# Design review: an antibody Fv against a Sphingomonas protein

The target is the regulator of ribonuclease activity B domain-containing protein from Sphingomonas.

Target sequence: MTDEQLAEHFAEDDTLLEHLAGDGDRHEIPRDVDVGFVGDPEKLEALADALEAQGWDADEVYEGDDGEHVLEVVREQAITRELIHALTAGMLQIAEKYGVTYDGWGCHLEAGTDH

Starting Fv, numbered sequentially along each chain: VH: EVQLQQSGPELVQPGASVKISCKTSGYTSDNYYIHWVKQSHGKSLEWIGGIFSGTGSASYKQSFKDKATLTVDKSSSTAYMELNSLTSEDSAVYYCATVTGKYWGQGTLVTVSA VL: DILLTQSPAILSVSPGERVSFSCRASQSVDFLLHWFQQRINGSPRLLIEYTDDLASGIPSRFSGSGSGTDFTLTINSVESEDIADYYCQQNGVPPLTFGSGTKLEIK

Predicted starting complex, target first:
């Protein structure tokens, strides 16, 4: 993966983080962060085992609307810029290692309980 | 081929500021991240912060937030790091690097002398 | 911040010997651990990324292994051009940190 490819993914992360901040998200507050992968189901199952060993909760692999198989994993963490860039870089690399495609991250808005 | 060219060595007095440049070339895109790293003599490397050239958005290691300021000039493809309120502890070689670490500048020696 | 402890601080070996560099993280960094070479008066040079992926242009005598907290860089048959300092670096748990370094000397 090239520096240019990483920068493109980080720019997309930054855009999402800015939108969440504009909606009142407090990035430092931990919440469930979801990550998706698509690819061959046997490779996705091997990836799920590796990510569970790293503390991610993996869902069962399922077939999506287009017939492609999907793995979703979740872990509680903050979404500060540095943490999300680390997540994106790591997930892109592990997807490449297992021969599957990284399909992005998402989470709910976390504005904190004081509001 | 990607290349990072840094400005030359600096000899400065305590309390002064210095601004180090890092000119990038060989990219096919003008959107990239540049990291800055400090290496004190005989010691390991320490990450200072990083900046995205597309927006000029910067992030910093907490210990450097009041010491370093990162900027970028897209028209010249040059990233900058300014170090303020220099002390002898700031004497080091400073590197710029790409986010993957595949390309590094040659380093800029900053010497702070009384 | 994640402390990366490299041991030993100095390795002294003969040409052709197999050598291994140890890097231990204070907490798991998963597989997000990289190795750099720095020759005297040189900039850091990426050798291994993501634990075991050989960087482009790096000789196959270099290899990496490990996971979680314990990582190893290996040179199968040391050559004189391998005289350098070696650093591990993690980017799995912000902020990005580097190891203390191991100096390789050739007898």
């Amino acid at each position: 993966m090239t520096d240019e490819q990483l920068a493109e993914h980080f720019a997309e992360d930054d855009t999402l983080l800015e939108h969440l901040a504009g909606d009142g998200d407090r990035h430092e507050i931990p919440r469930d962060v979801d990550v998706g992968f698509v690819g061959d189901p046997e490779k996705l199952e091997a990836l799920a085992d590796a990510l569970e060993a790293q503390g991610w909760d993996a869902d069962e692999v399922y077939e999506g609307d287009d017939g492609e198989h999907v793995l979703e994993v979740v872990r509680e963490q903050a979404i500060t810029r540095e943490l999300i860039h680390a997540l994106t870089a790591g997930m892109l690399q592990i997807a490449e290692k297992y021969g599957v495609t990284y399909d992005g991250w998402g989470c709910h808005l976390e504005a904190g309980t004081d509001h | 081929e990607v290349q990072l060219q840094q400005s030359g060595p600096e000899l400065v007095q305590p309390g002064a500021s210095v601004k180090i440049s890092c000119k990038t070339s060989g990219y096919t895109s003008d959107n990239y991240y540049i990291h800055w790293v400090k290496q004190s003599h005989g010691k390991s490397l320490e990450w200072i912060g990083g900046i995205f050239s597309g927006t000029g958005s910067a992030s910093y290691k907490q210990s450097f937030k009041d010491k370093a300021t990162l900027t970028v000039d897209k028209s010249s493809s040059t990233a900058y790091m300014e170090l303020n309120s220099l002390t002898s502890e700031d004497s080091a070689v400073y590197y710029c690097a790409t986010v993957t670490g595949k390309y590094w500048g040659q380093g800029t020696l900053v010497t702070v002398s009384a | 911040d994640i402390l990366l402890t490299q041991s030993p601080a100095i390795l002294s070996v003969s040409p052709g010997e197999r050598v291994s560099f140890s890097c231990r993280a204070s907490q798991s960094v998963d597989f997000l651990l990289h190795w750099f070479q720095q020759r005297i008066n040189g900039s850091p040079r990426l050798l291994i990324e993501y634990t075991d992926d050989l960087a482009s242009g790096i000789p196959s005598r270099f290899s990496g292994s490990g996971s979680g907290t314990d990582f190893t860089l290996t040179i199968n048959s040391v050559e004189s051009e391998d005289i350098a300092d070696y650093y591990c670096q993690q980017n799995g748990v912000p902020p990005l940190t580097f190891g203390s370094g191991t100096k390789l000397e050739i007898k």

All structures and shifts in binding described here are predictions, not measurements.

## Heavy-chain p.Val99Ile

Predicted affinity following p.Val99Ile turns out about the same, so the starting design remains the parent. In CDR-H3, valine rests against target Asp3, Leu6 and Phe10, and its backbone hydrogen-bonds to Asp3. Isoleucine keeps the hydrophobic contacts but loses Asp3, as does the packing from heavy-chain Thr98. Gains elsewhere may compensate: heavy-chain Ser59 hydrogen-bonds to target Glu82, and light-chain Asp52 forms a salt bridge with target Lys97.

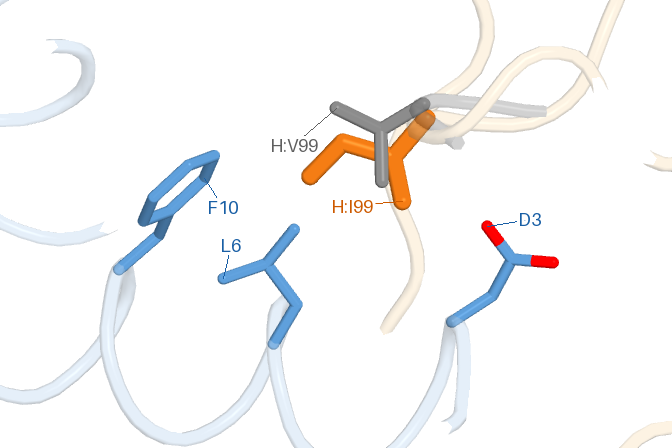
Heavy-chain p.Val99Ile beside target Asp3, Leu6 and Phe10, with the old side chain gray, the new one orange and target residues blue. The close-ups each come from a single predicted structure, whose polar contacts are dashed; some don't hold up in repeat predictions, and the text doesn't count them.

## Heavy-chain p.Thr28Tyr/p.Tyr32Thr

The computed effect of p.Thr28Tyr/p.Tyr32Thr on affinity is strongly detrimental. In the parent's CDR-H1, Thr28 hydrogen-bonds to target Glu4 through both backbone and side chain, while Tyr32 only grazes target Ala7. The variant cannot be placed reliably on the target. A bulky tyrosine probably cannot reproduce threonine's short-range bond, but either change could be responsible.

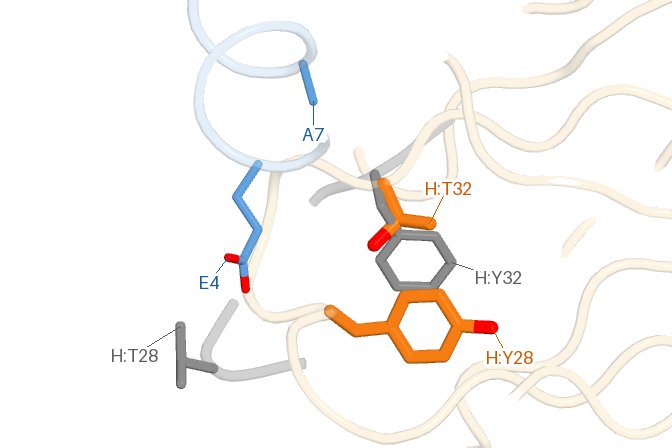
Heavy-chain p.Thr28Tyr/p.Tyr32Thr laid onto the parent's pose, with target Glu4 and Ala7.

## Light-chain p.Leu32Met/p.Tyr50Arg

If the parent carries p.Leu32Met/p.Tyr50Arg, it is expected to bind far less strongly. Leu32 in CDR-L1 and Tyr50 in CDR-L2 lie against target Gly90 and Gln93 respectively, about a helical turn apart. No dependable model shows the replacements' contacts. Two long, flexible side chains, one of them charged, may cover this helix less well than leucine and a flat ring.

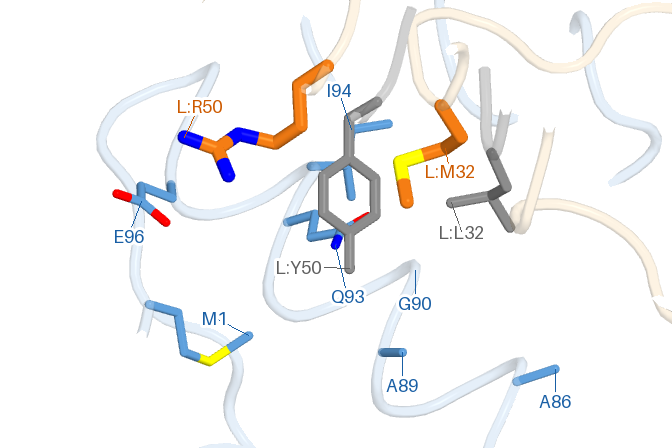
Light-chain p.Leu32Met/p.Tyr50Arg near target Ala86, Ala89, Gly90 and Gln93.

## Light-chain p.Phe31Pro/p.Leu32Tyr

In silico, the affinity of the p.Phe31Pro/p.Leu32Tyr variant declines sharply relative to the parent. In CDR-L1, Phe31 ordinarily covers target Gln93 and Ile94, while Leu32 meets target Gly90. The new arrangement is uncertain. Proline removes an aromatic surface and constrains the loop backbone, and tyrosine adds bulk next door, but this pair alone cannot separate their effects.

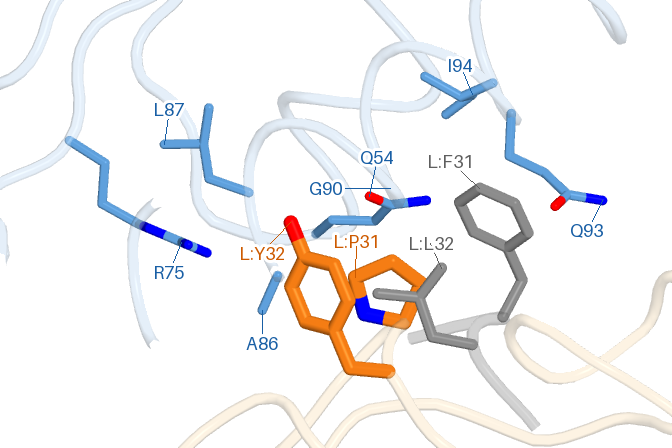
Light-chain p.Phe31Pro/p.Leu32Tyr with target Ala86, Gly90, Gln93 and Ile94.

## Heavy-chain p.Tyr27Ile/p.Thr98Asp

On a quick pass, p.Tyr27Ile/p.Thr98Asp seems to hurt predicted binding badly. The parent sets CDR-H1 Tyr27 against target Glu4, and CDR-H3 Thr98 both touches and hydrogen-bonds to target Asp3. The variant yields no trustworthy complex. Repulsion between the new aspartate and this acidic stretch is a plausible cause, although losing the tyrosine ring may also matter.

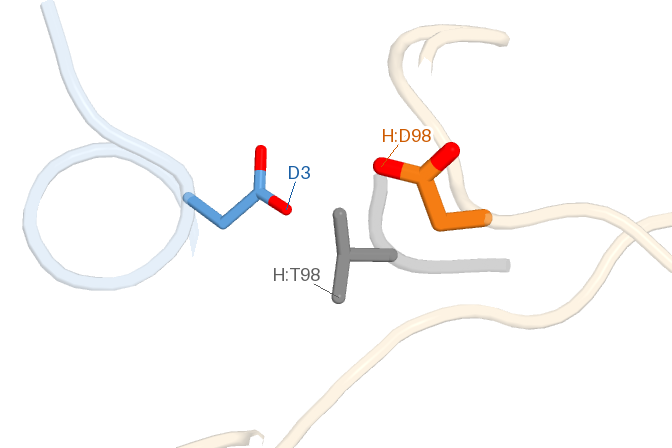
Heavy-chain p.Thr98Asp beside target Asp3.

## Light-chain p.Phe31Ile/p.Gly92Glu

With p.Phe31Ile/p.Gly92Glu applied, binding is predicted to be reduced. Isoleucine replaces the ring that meets target Gln93 and Ile94. Glutamate adds size and charge in CDR-L3, where glycine just reaches target Ala86. There may be little room for it against that small nonpolar residue, but the binding geometry is too uncertain to show this.

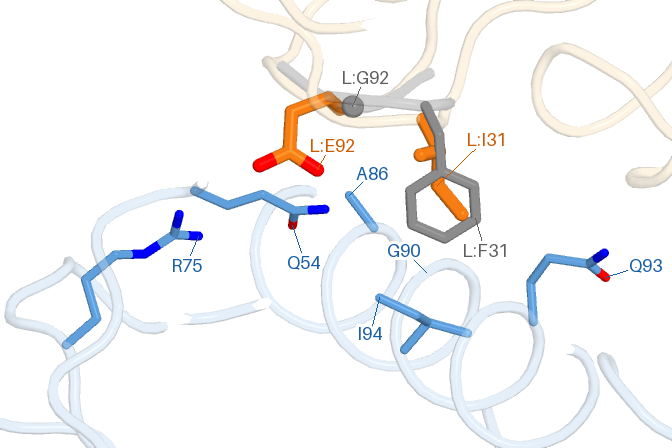
Light-chain p.Phe31Ile/p.Gly92Glu near target Ala86, Gln93 and Ile94.

## Light-chain p.Phe31Val/p.Asp53His

Modelled affinity following p.Phe31Val/p.Asp53His turns out much lower. Valine offers less surface than phenylalanine to target Gln93 and Ile94, and histidine replaces the CDR-L2 aspartate that hydrogen-bonds to the same Gln93. Disturbing both partners of that glutamine could explain the drop, though the variant's own contacts are unresolved.

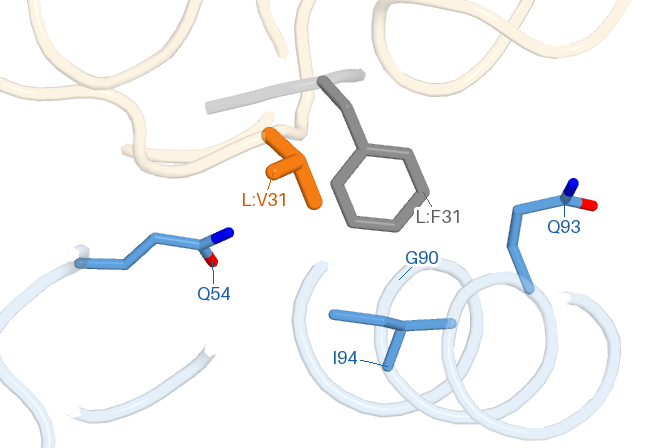
Light-chain p.Phe31Val with target Gln54, Gly90, Gln93 and Ile94.

## Light-chain p.Asp30Glu/p.Phe31Ile

Essentially no effect on affinity is expected from p.Asp30Glu/p.Phe31Ile, and the parent stays. In CDR-L1, Asp30 leans on target Gln54, whereas the longer glutamate reaches a salt bridge with target Arg75. Ile31 gives up the ring's contacts with target Gln93 and Ile94 and merely brushes Gln54. Heavy-chain Thr28 also loses a hydrogen bond to target Glu4.

The salt bridge may offset these losses. Since isoleucine is tolerated here, the earlier decline with p.Phe31Ile/p.Gly92Glu could reflect either light-chain Glu92 or the absence of this compensation.

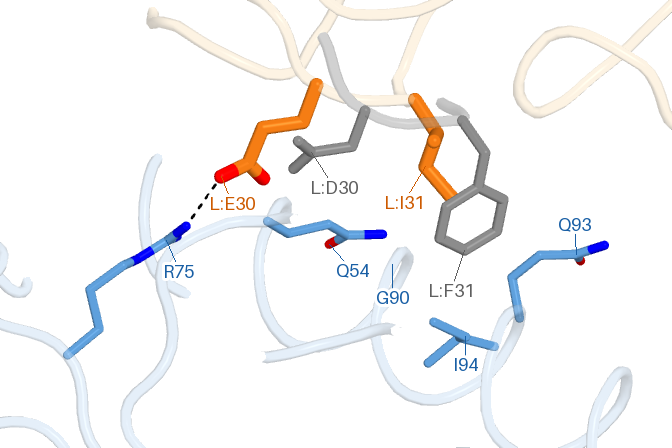
Light-chain p.Asp30Glu/p.Phe31Ile with target Gln54, Arg75, Gln93 and Ile94.

## Heavy-chain p.Tyr32Asp/p.Ser59Thr

If the parent takes p.Tyr32Asp/p.Ser59Thr, it is predicted to bind much less strongly. Tyr32 has only marginal contact with target Ala7, but Ser59 in CDR-H2 hydrogen-bonds to target Arg81 and sits against Glu82. No convincing placement emerges for the variant. Threonine's extra methyl might crowd the serine's site, or aspartate might be unwelcome near the target's acidic first helix.

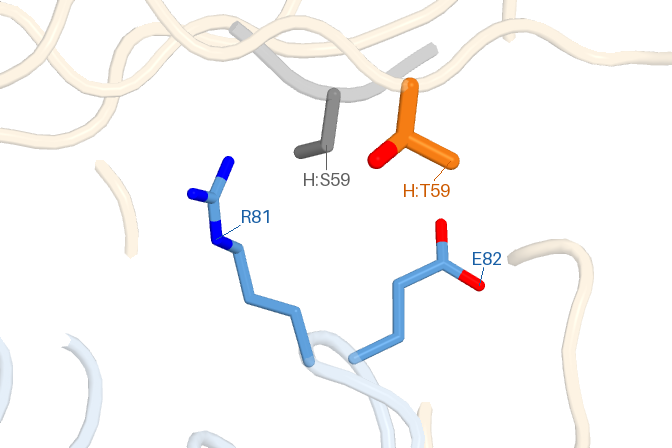
Heavy-chain p.Ser59Thr beside target Arg81 and Glu82.

## Heavy-chain p.Ser57Leu / light-chain p.Asp30Glu

In silico, heavy-chain p.Ser57Leu with light-chain p.Asp30Glu improves affinity over the parent, and both changes carry forward. In CDR-H2, serine scarcely reaches target Arg81, while leucine is large enough to lie against it. Light-chain Glu30 keeps the contact with target Gln54 and adds the salt bridge to Arg75.

Elsewhere, light-chain Phe31 gains target Gly90 and light-chain Asp52 pairs with target Lys97, while heavy-chain Val99 loses its packing against target Asp3. Added surface and charge pairing probably both contribute, but neither change is tested alone.

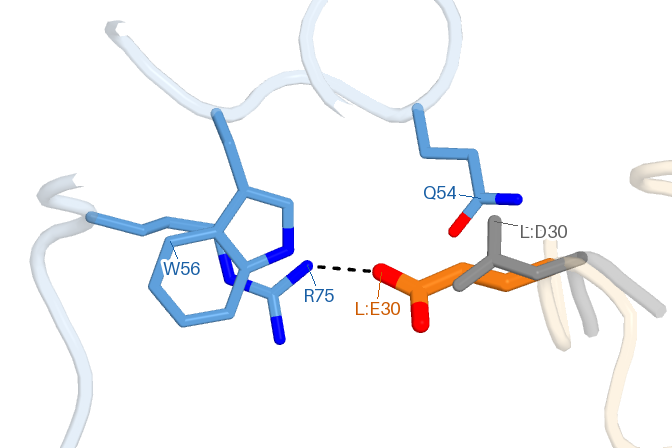
Light-chain p.Asp30Glu with target Gln54, Trp56 and Arg75.

## Light-chain p.Asp53His/p.Pro95His

At first look, p.Asp53His/p.Pro95His seems to hurt computed binding. His53 loses aspartate's hydrogen bond to target Gln93 and keeps only a glancing contact. In CDR-L3, His95 engages target Glu82 more than proline does, but neighboring light-chain Pro94 lets go of it. Target Arg81 trades its hydrogen bond to heavy-chain Ser59 for one to the backbone of heavy-chain Leu57.

Both variants containing p.Asp53His fare poorly, which suggests that the aspartate is useful, though each includes a second change.

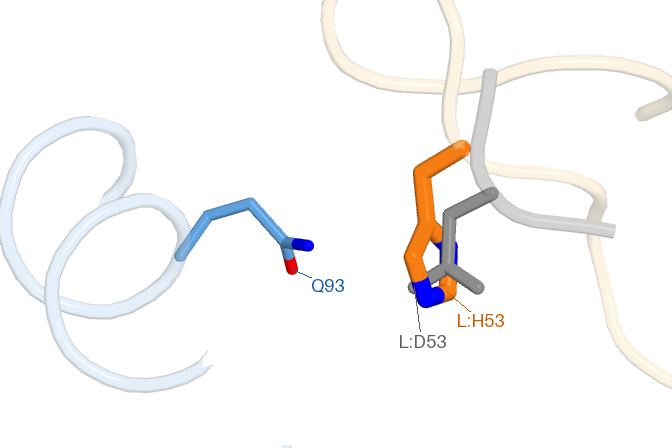
Light-chain p.Asp53His beside target Gln93.

## Light-chain p.Leu32Tyr

With p.Leu32Tyr applied, predicted binding is greatly enhanced, and this variant becomes the parent. By this stage Leu32 only skims target Ala86 and Gly90. Tyrosine lies against both and hydrogen-bonds to the Ala86 backbone, while light-chain Tyr50 also gains contact with target Gly90.

Alanine and glycine leave a shallow patch on a helix with the backbone accessible, which likely suits a flat ring tipped with a hydroxyl. Here the credit belongs to one change. It also points to proline as the likelier problem in p.Phe31Pro/p.Leu32Tyr, although that variant has a different parent.

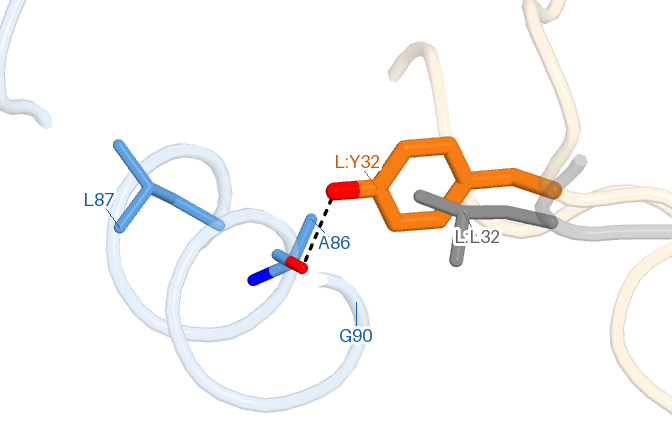
Light-chain p.Leu32Tyr with target Ala86, Leu87 and Gly90.

## Heavy-chain p.Tyr32His

Computed affinity following p.Tyr32His turns out roughly unchanged, and the parent keeps tyrosine. Either ring makes only slight contact with target Ala7, so this CDR-H1 position appears to contribute little directly. That tolerance need not extend to the nonaromatic threonine and aspartate tried earlier in pairs.

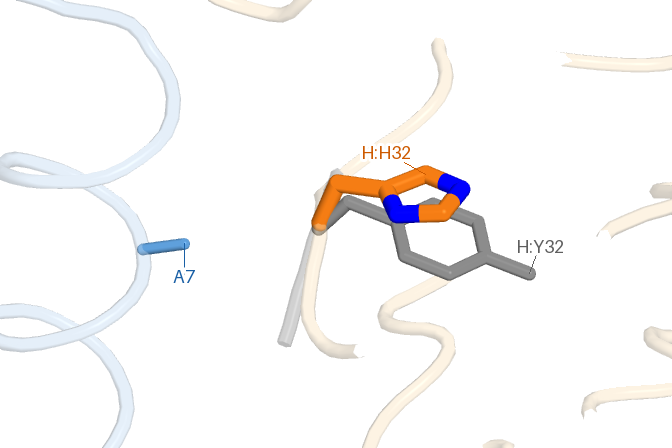
Heavy-chain p.Tyr32His beside target Ala7.

## Heavy-chain p.Phe52Leu/p.Gly54Ser

The predicted effect of p.Phe52Leu/p.Gly54Ser on affinity is beneficial, and both CDR-H2 changes join the parent. Phenylalanine meets only target Ala11, whereas leucine fits against Ala7, Phe10 and Ala11. Ser54 lightly touches target Ala11, where glycine has no steady contact.

Heavy-chain Asn31 now rests on target Ala7 and hydrogen-bonds to its backbone, and heavy-chain Leu57 reaches target Asp14. Light-chain Tyr50 loses target Gly90. The smaller leucine may let the heavy-chain loops settle closer to the helix, but serine could also help by restricting its loop.

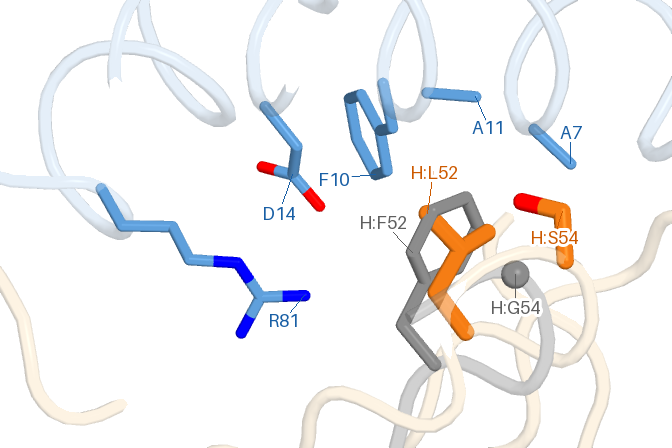
Heavy-chain p.Phe52Leu/p.Gly54Ser with target Ala7, Phe10, Ala11 and Asp14.

## Heavy-chain p.Asn31Ile / light-chain p.Gly92Val

If heavy-chain p.Asn31Ile and light-chain p.Gly92Val are introduced, the Fv is expected to bind less strongly. Ile31 contacts target Ala7 and Glu8, but its side chain cannot make asparagine's hydrogen bond to the Ala7 backbone. Val92, like glycine, hardly engages target Ala86.

Light-chain Tyr32 loses its bond to the target Ala86 backbone, and light-chain Phe31 loses target Gly90. The backbone bond to target Arg81 shifts from heavy-chain Leu57 to Ala58. The lost bonds to the target's backbone plausibly outweigh the added nonpolar surface.

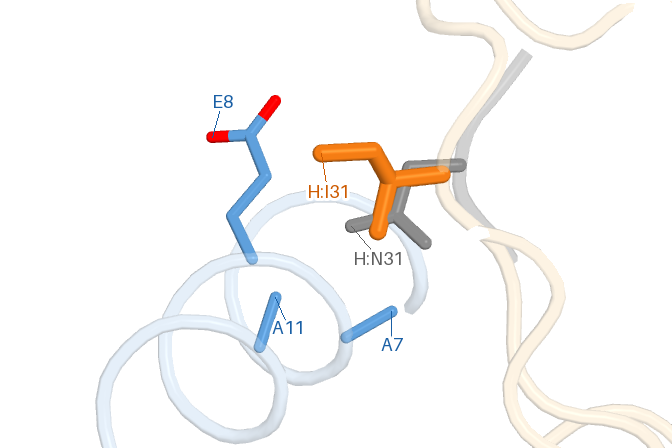
Heavy-chain p.Asn31Ile with target Ala7, Glu8 and Ala11.

## Light-chain p.Glu30Ser/p.Tyr50Phe

In silico, the p.Glu30Ser/p.Tyr50Phe variant's affinity declines relative to the parent. Short, neutral serine gives up the salt bridge and only grazes target Gln54 and Arg75. Phenylalanine keeps tyrosine's contact with target Gln93 and adds Ala89 and Gly90, while heavy-chain Val99 loses its backbone bond to target Asp3. The broader packing apparently does not repay the lost polar interactions.

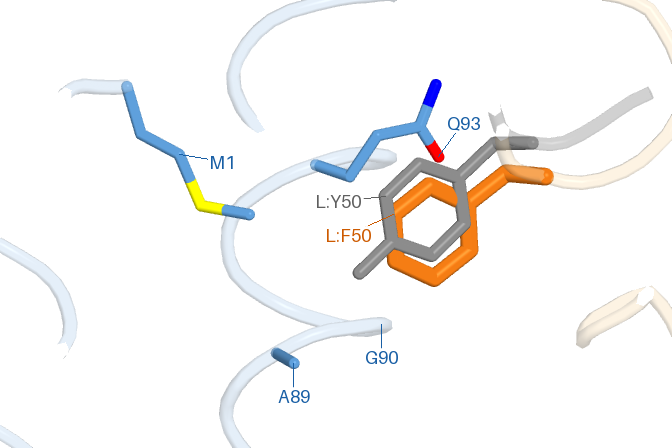
Light-chain p.Tyr50Phe with target Ala89, Gly90 and Gln93.

## The resulting design

The best design combines heavy-chain p.Phe52Leu/p.Gly54Ser/p.Ser57Leu with light-chain p.Asp30Glu/p.Leu32Tyr. It is predicted to bind far better than the starting Fv, and its interface is modelled with confidence.

Final sequence: VH: EVQLQQSGPELVQPGASVKISCKTSGYTSDNYYIHWVKQSHGKSLEWIGGILSSTGLASYKQSFKDKATLTVDKSSSTAYMELNSLTSEDSAVYYCATVTGKYWGQGTLVTVSA VL: DILLTQSPAILSVSPGERVSFSCRASQSVEFYLHWFQQRINGSPRLLIEYTDDLASGIPSRFSGSGSGTDFTLTINSVESEDIADYYCQQNGVPPLTFGSGTKLEIK

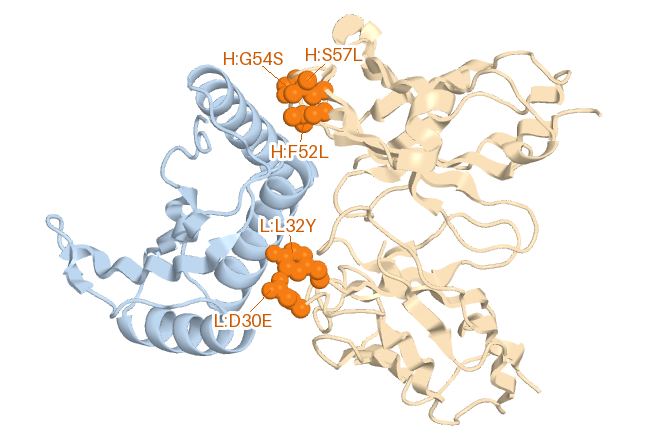
The whole final complex, with the target pale blue, the binder pale orange and side chains that differ from the start as orange spheres.

## What this target wants from a binder

On the target helix spanning Ala86 to Ile94, the predictions favor aromatic side chains. The clearest case is light-chain Tyr32, which covers target Ala86 and Gly90 and bonds to the backbone, supported by light-chain Phe31 and Tyr50. Around this patch they favor acidic partners for the target's basic residues: light-chain Glu30 for Arg75 and light-chain Asp52 for Lys97.

On the target's first helix, they favor neutral hydrogen-bonding groups at Asp3 and Glu4, supplied by heavy-chain Thr28, Thr98 and Thr100. Medium-sized aliphatic residues, heavy-chain Val99 and Leu52, cover target Leu6, Ala7, Phe10 and Ala11, while heavy-chain Asn31 bonds to the helix backbone. Heavy-chain Leu57 and the small hydroxyl of Ser59 hold target Arg81 and Glu82.

The predictions argue against acidic residues near target Asp3, proline or valine at light-chain 31, larger residues at light-chain Gly92, and giving up the polar groups of heavy-chain Asn31 or light-chain Glu30 and Asp53. These cautions all come from paired changes, so they are less certain than the preference for light-chain Tyr32.